Mutating a Helical Minibinder Against a Bacterial DUF4258 Protein

The starting design was a 72-residue minibinder with three helices, and its target was a bacterial DUF4258 domain-containing protein.

Target sequence: MDIKKLRIAVKKENIEWRKHVFQRMLERNIDRADVKTVIMEGEMIENYEDDKLFPSALFFKVVNIRPLHTVVAFDKKQNKAYIITAYEPNLEMFESDYKTRKKK

Starting binder: MSRRELFRAFREEKEEELEDILESAEEEGESEELLFFETKVLFREFARSQGVEPSEEEEIDFYRNTIELLRQ

Folding the sequences together gives this model.
């Protein structure tokens, strides 16, 4: 993931917001500002450089005392970010740092 | 967990979300490539929550066996 270009695109509001993503965000009490904060200030904890159609990545940040994850994809040709999902990680799937996946 | 068990578990857990994705794609004119991509990422996240790392082939197979079926 080209984080520098991704963050430039997010700052310019070149973000694709899908209806189904907004529906999930509303259910999870996550707003657009939360998602942007996670991308702009958060840590990239997983990098899916080889994803086709676009490279994608998982970002983490604690926002207003809530741990938040955002999966974002980036179209370098159009300099556009695609929000794929956003959620609060739970400790059934992640270790207490909210960054390390638990193994079965 | 077998591939069939993983696909079934994901569909049972996320069927409503998958239906919303398909409906939004139709309403918003989303390309088939982007629909495949969104579905792939969600499936990968679910598989990893079950301790499974999916291959690219498994992600493609999931799309074919789930999204195409839901459209019928």
């Amino acid at each position: 993931m080209d984080i520098k270009k991704l963050r430039i695109a997010v700052k310019k509001e070149n973000i694709e917001w899908r209806k189904h993503v907004f529906q999930r965000m509303l259910e999870r009490n996550i707003d657009r500002a939360d998602v942007k904060t996670v991308i702009m200030e958060g840590e990239m904890i997983e990098n899916y450089e080889d994803d086709k159609l676009f490279p994608s990545a998982l970002f983490f940040k604690v926002v207003n005392i809530r741990p938040l994850h955002t999966v974002v994809a980036f179209d370098k040709k159009q300099n556009k970010a695609y929000i794929i999902t956003a959620y609060e990680p739970n400790l059934e799937m992640f270790e207490s740092d909210y960054k390390t996946r638990k193994k079965k | 967990m077998s591939r069939r068990e993983l696909f079934r578990a994901f569909r049972e857990e996320k069927e409503e979300e998958l239906e919303d994705i398909l409906e939004s794609a139709e309403e918003e004119g989303e390309s088939e490539e982007l629909l495949f991509f969104e579905t792939k990422v969600l499936f990968r996240e679910f598989a990893r929550s079950q301790g499974v790392e999916p291959s690219e082939e498994e992600e493609i197979d999931f799309y074919r066996n789930t999204i195409e079926l839901l459209r019928q």

All structures were computed, and each mutation's effect was judged from the predicted interface rather than measured. The binder's first helix lay along target Lys19, His20 and Arg24. Its second crossed the target's strands, setting binder Phe37 and Val41 against target Ile84 and binder Arg44, Glu45 and Arg48 around target Tyr48. The third helix reached target Lys52.

1. F37S replaced a binder helix 2 ring that touched target Asp51, Lys52, Leu53, Phe54, Ala73 and Ile84. Predicted binding was about the same, so the starting design remained the running best. Serine only grazed target Phe54 and Ile84, suggesting that the ring's broad contact brought little net benefit.

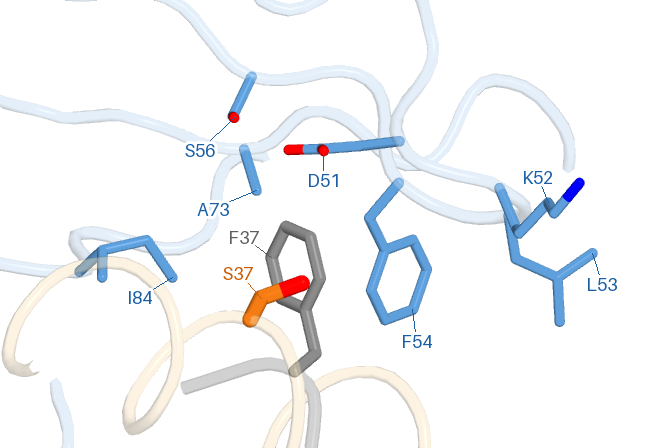
F37S near target Leu53, Phe54 and Ile84, with the old side chain gray, the new one orange and target residues blue. Each close-up shows one of several predicted models, with close polar atoms joined by dashes; the description keeps to bonds found in a majority of the models.

2. E38I and E45Y removed two helix 2 carboxylates. Binder Glu38 had bonded to target Arg18 and His20, and Glu45 to target Tyr48, Tyr87 and Arg101. The mutant ranked about level and was not kept. Isoleucine rested against target Arg18, and tyrosine against target Tyr48, Leu58 and Val71, so nonpolar contact may have offset the lost polar bonds.

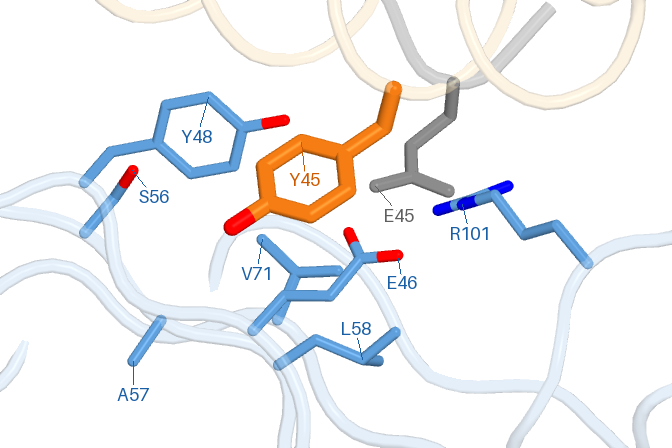
E45Y among target Tyr48, Leu58, Val71 and Arg101.

3. F37M again replaced the binder ring lying between the target's Asp51–Phe54 loop and its strands. Predicted binding was stronger, and this became the running best. Methionine touched target Phe54 and Ala73. A flexible nonpolar chain may fit here more easily than a rigid ring while supplying contact that serine cannot.

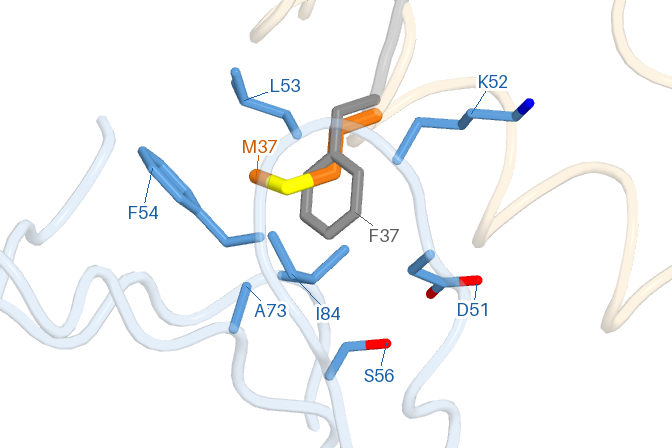
F37M beside target Phe54, Ala73 and Ile84.

4. E30Y and E33I changed binder Glu30, a loop residue paired with target Arg18, and Glu33, which touched target Leu53. No clear change in affinity was expected, and neither was retained. Tyrosine found no lasting partner, while isoleucine met target Phe54. That nonpolar contact may have balanced the loss of salt bridges to target Arg18 and, elsewhere, Asp51.

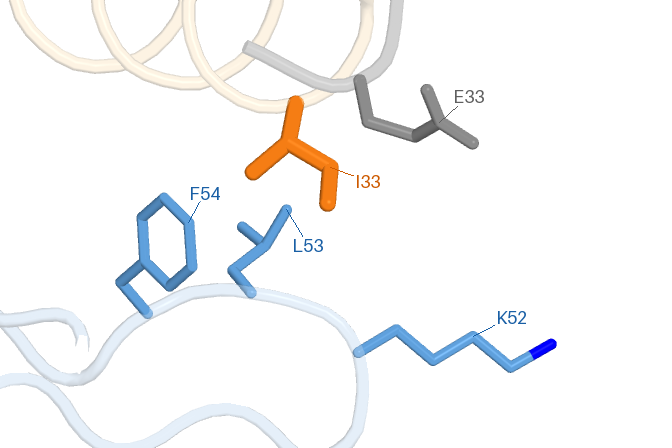
E33I beside target Lys52, Leu53 and Phe54.

5. R48N was combined with E56Q. Binder Arg48 had bonded to target Glu46 and Tyr48 while lying against the like-charged Arg101; binder Glu56 only brushed target Lys52. The result was a predicted loss, and both were dropped. Glutamine hydrogen-bonded to the backbone of target Asp50, but asparagine scarcely reached target Arg101. It may have surrendered arginine's contacts without replacing them, though either mutation could be responsible.

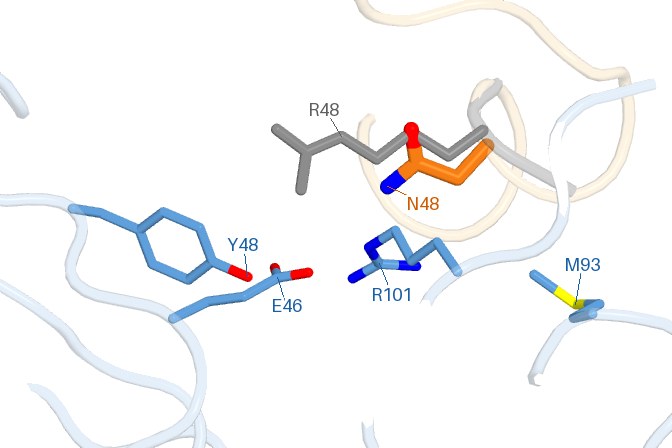
R48N near target Glu46, Tyr48 and Arg101.

6. R48L replaced the same arginine, alongside I60E at a helix 3 position with no regular target contact. The pair was expected to enhance affinity and entered the running best. Leucine lay against target Arg101, glutamate had no steady partner, and binder Arg44 gained a hydrogen bond to target Ser56. Leucine plausibly removed repulsion while preserving contact that asparagine had lost, but its contribution was not isolated.

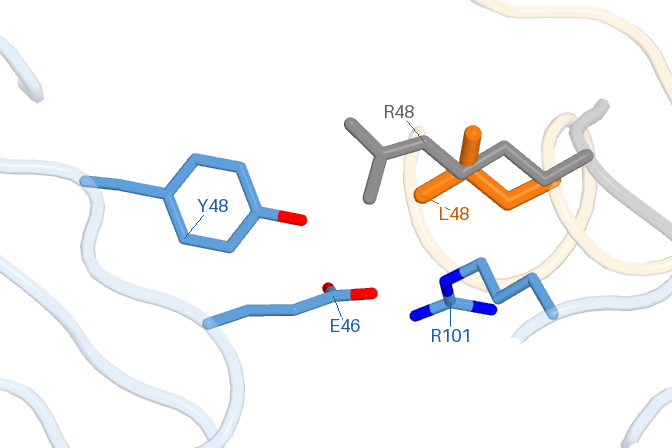
R48L with target Glu46, Tyr48 and Arg101.

7. A25D altered a helix 1 alanine that grazed target Arg18, while E45K reversed the charge of a residue touching target Val71 and bonded to target Tyr87 and Arg101. This mutant ranked worse and was set aside. Aspartate formed a salt bridge with target Arg18, but lysine lost the bridge to target Arg101 and approached target Arg28. A positive charge near these arginines may have outweighed the new pairing.

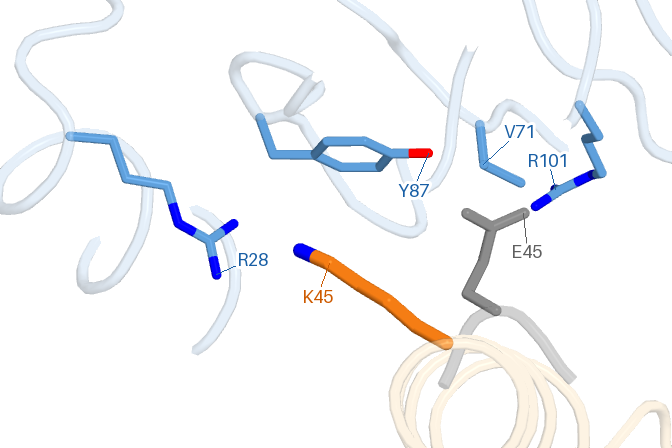
E45K among target Arg28, Val71, Tyr87 and Arg101.

8. K40R and L42H both fell in helix 2. Binder Lys40 had bonded to target Asp51 and the Lys52 backbone, and binder Leu42 had touched target Ile84 and Thr85. A predicted gain made this the running best. Arginine preserved lysine's bonds and lay more closely against target Asp51, whereas histidine made only slight contact. The broader guanidinium group may have helped, although the mutations were not tested separately.

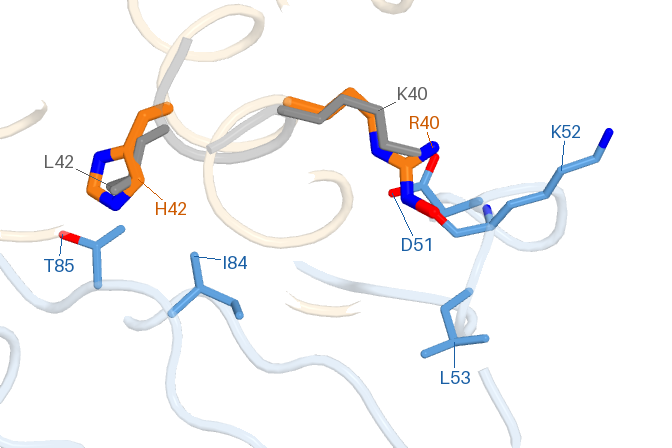
K40R and L42H with target Asp51, Lys52, Ile84 and Thr85.

9. E28L removed a helix 1 charge that sat near the like-charged target Glu16. Predicted binding was weaker, so glutamate stayed. Leucine made no lasting contact, and binder Glu27 lost its salt bridge to target Lys19. An acid probably suits the neighborhood of target Arg18 and Lys19 despite the nearby repulsion.

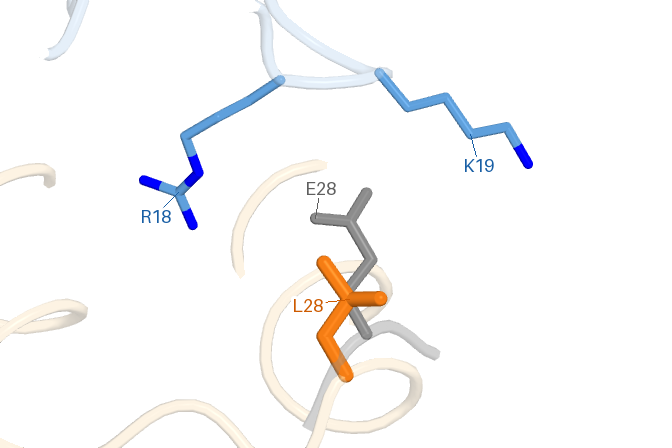
E28L near target Arg18 and Lys19.

10. E30D shortened the binder loop residue that lay against target Arg18 and formed a salt bridge with it. The ranking hardly moved, and Glu30 was kept. Aspartate maintained the bridge, suggesting that length mattered little here.

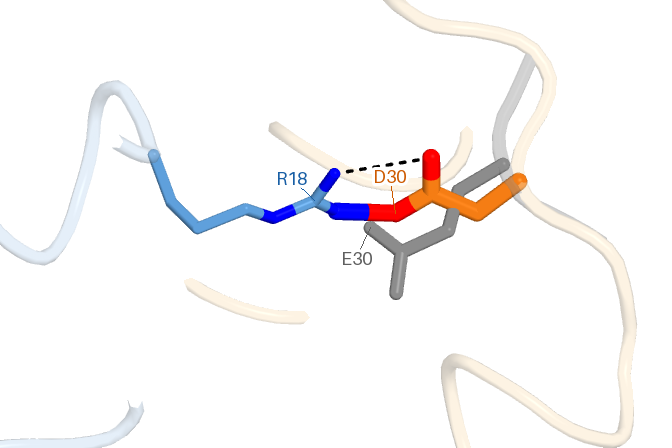
E30D beside target Arg18.

11. D20Y and I21F put aromatic rings into helix 1, where binder Asp20 had paired with target Arg24 and Ile21 had touched target His20. Together they were expected to reduce affinity and were discarded. Both rings met target His20, and tyrosine also reached target Lys19. The Asp20 salt bridge disappeared, as did binder Glu38's hydrogen bond to target His20, perhaps because the rings crowded that histidine.

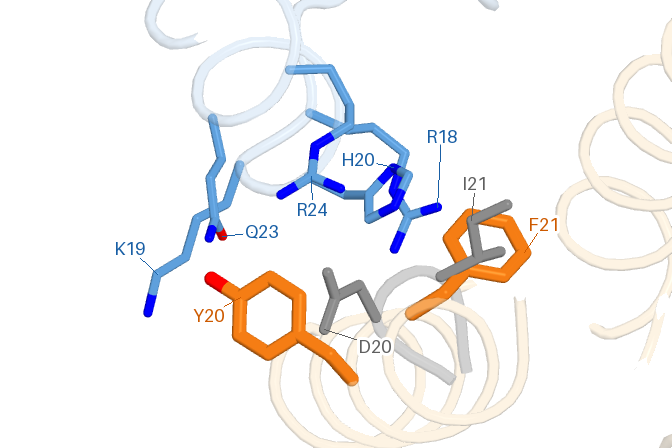
D20Y and I21F facing target Lys19, His20 and Arg24.

12. L34M exchanged a helix 2 leucine that touched target Leu53 and Tyr82. Predicted binding was essentially unchanged, and leucine remained. Methionine met the same residues, so the two nonpolar chains appeared interchangeable.

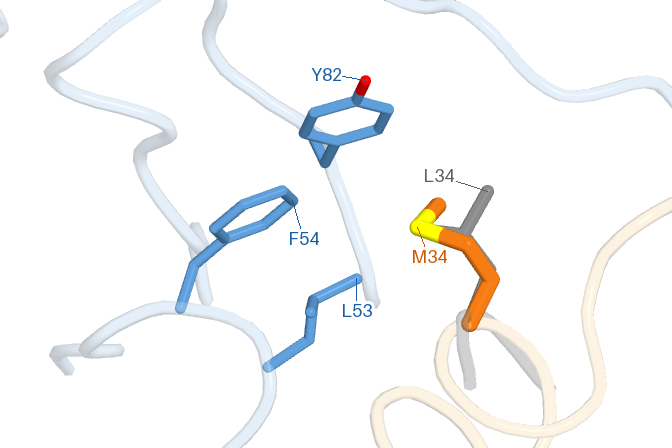
L34M near target Leu53, Phe54 and Tyr82.

13. Y63A removed a helix 3 ring that had no sustained contact with the target. The predicted gain was large, and the mutant became the running best. Alanine made no contact either, but binder Glu38 and His42 settled against target Ile84, with His42 hydrogen-bonding to its backbone. Removing the ring may have let the binder's helices seat differently; direct contacts at position 63 could not explain the result.

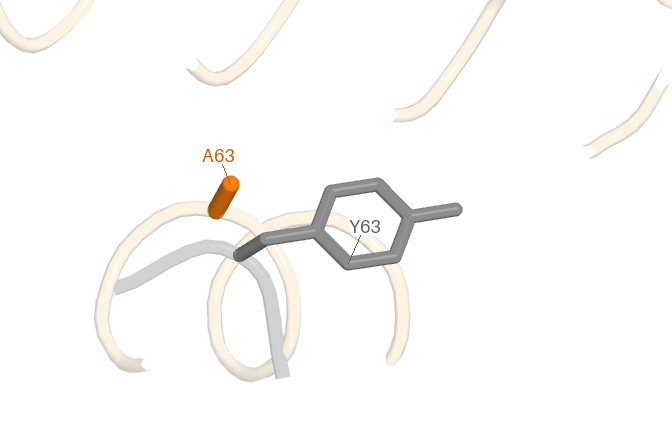
Y63A, with no target residue close enough to be drawn.

14. R44F replaced the helix 2 arginine that lay against target Tyr48, paired with target Asp51 and hydrogen-bonded to target Ser56. Predicted binding was far weaker, and Arg44 stayed. Phenylalanine preserved only the contact with target Tyr48. The site evidently favored a charged, hydrogen-bonding tip as well as a surface to lay against the ring.

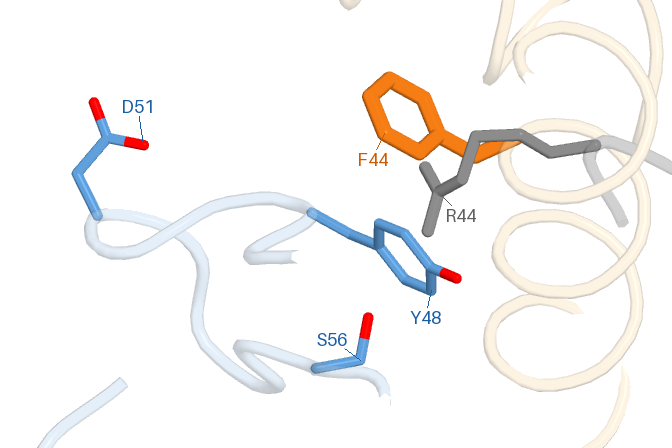
R44F among target Tyr48, Asp51 and Ser56.

15. L34M was tried in the updated running best, where binder Leu34 touched target Tyr82. It ranked about the same and was not adopted. Methionine also reached target Leu53 and Phe54, showing that wider contact need not improve a prediction.

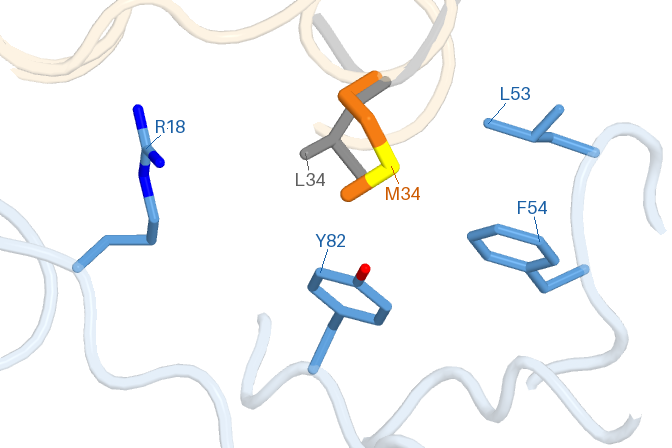
L34M with target Arg18, Leu53, Phe54 and Tyr82.

16. E45D shortened the binder glutamate that touched target Val71 and bonded to target Tyr87 and Arg101. The mutant ranked far worse and was rejected. Aspartate kept both bonds but lost target Val71, which the tolerated tyrosine had reached. Insufficient reach was a possible cause, although mutant 8 had improved while losing that contact, so the size of the drop remained unexplained.

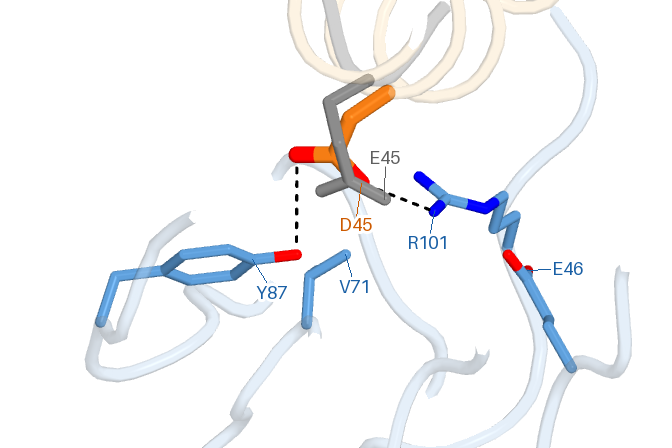
E45D near target Glu46, Val71, Tyr87 and Arg101.

The best design overall was mutant 13, carrying F37M, K40R, L42H, R48L, I60E and Y63A. It ranked far better than the start and had a confidently predicted interface, in which binder Glu60 now paired with target Lys52.

Final binder: MSRRELFRAFREEKEEELEDILESAEEEGESEELLFMETRVHFREFALSQGVEPSEEEEEDFARNTIELLRQ

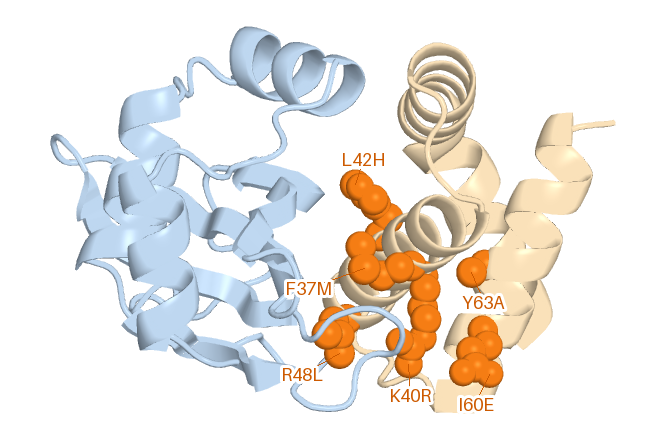
The final complex, with the target pale blue, the binder pale orange and side chains that differ from the start as orange spheres.

For this target, the predictions favored an interface carried by the binder's second helix. Its clearest preferences were Arg44, spanning target Tyr48, Asp51 and Ser56; Glu45, reaching target Val71, Tyr87 and Arg101; and flexible, nonpolar Met37 against target Phe54 and Ala73. Binder Glu38, Val41 and His42 covered target Ile84, and position 34 accepted leucine or methionine. Arg40 and Leu48 were favored as members of paired mutations. Along helix 1 and the following loop, acids suited the target's Arg18, Lys19 and Arg24, and away from the interface alanine was much preferred to tyrosine at binder position 63. The predictions argued against Phe44, Asp45 and Leu28 in the binder and, less certainly because they came in pairs, against Lys45, Asn48 and rings at positions 20 and 21.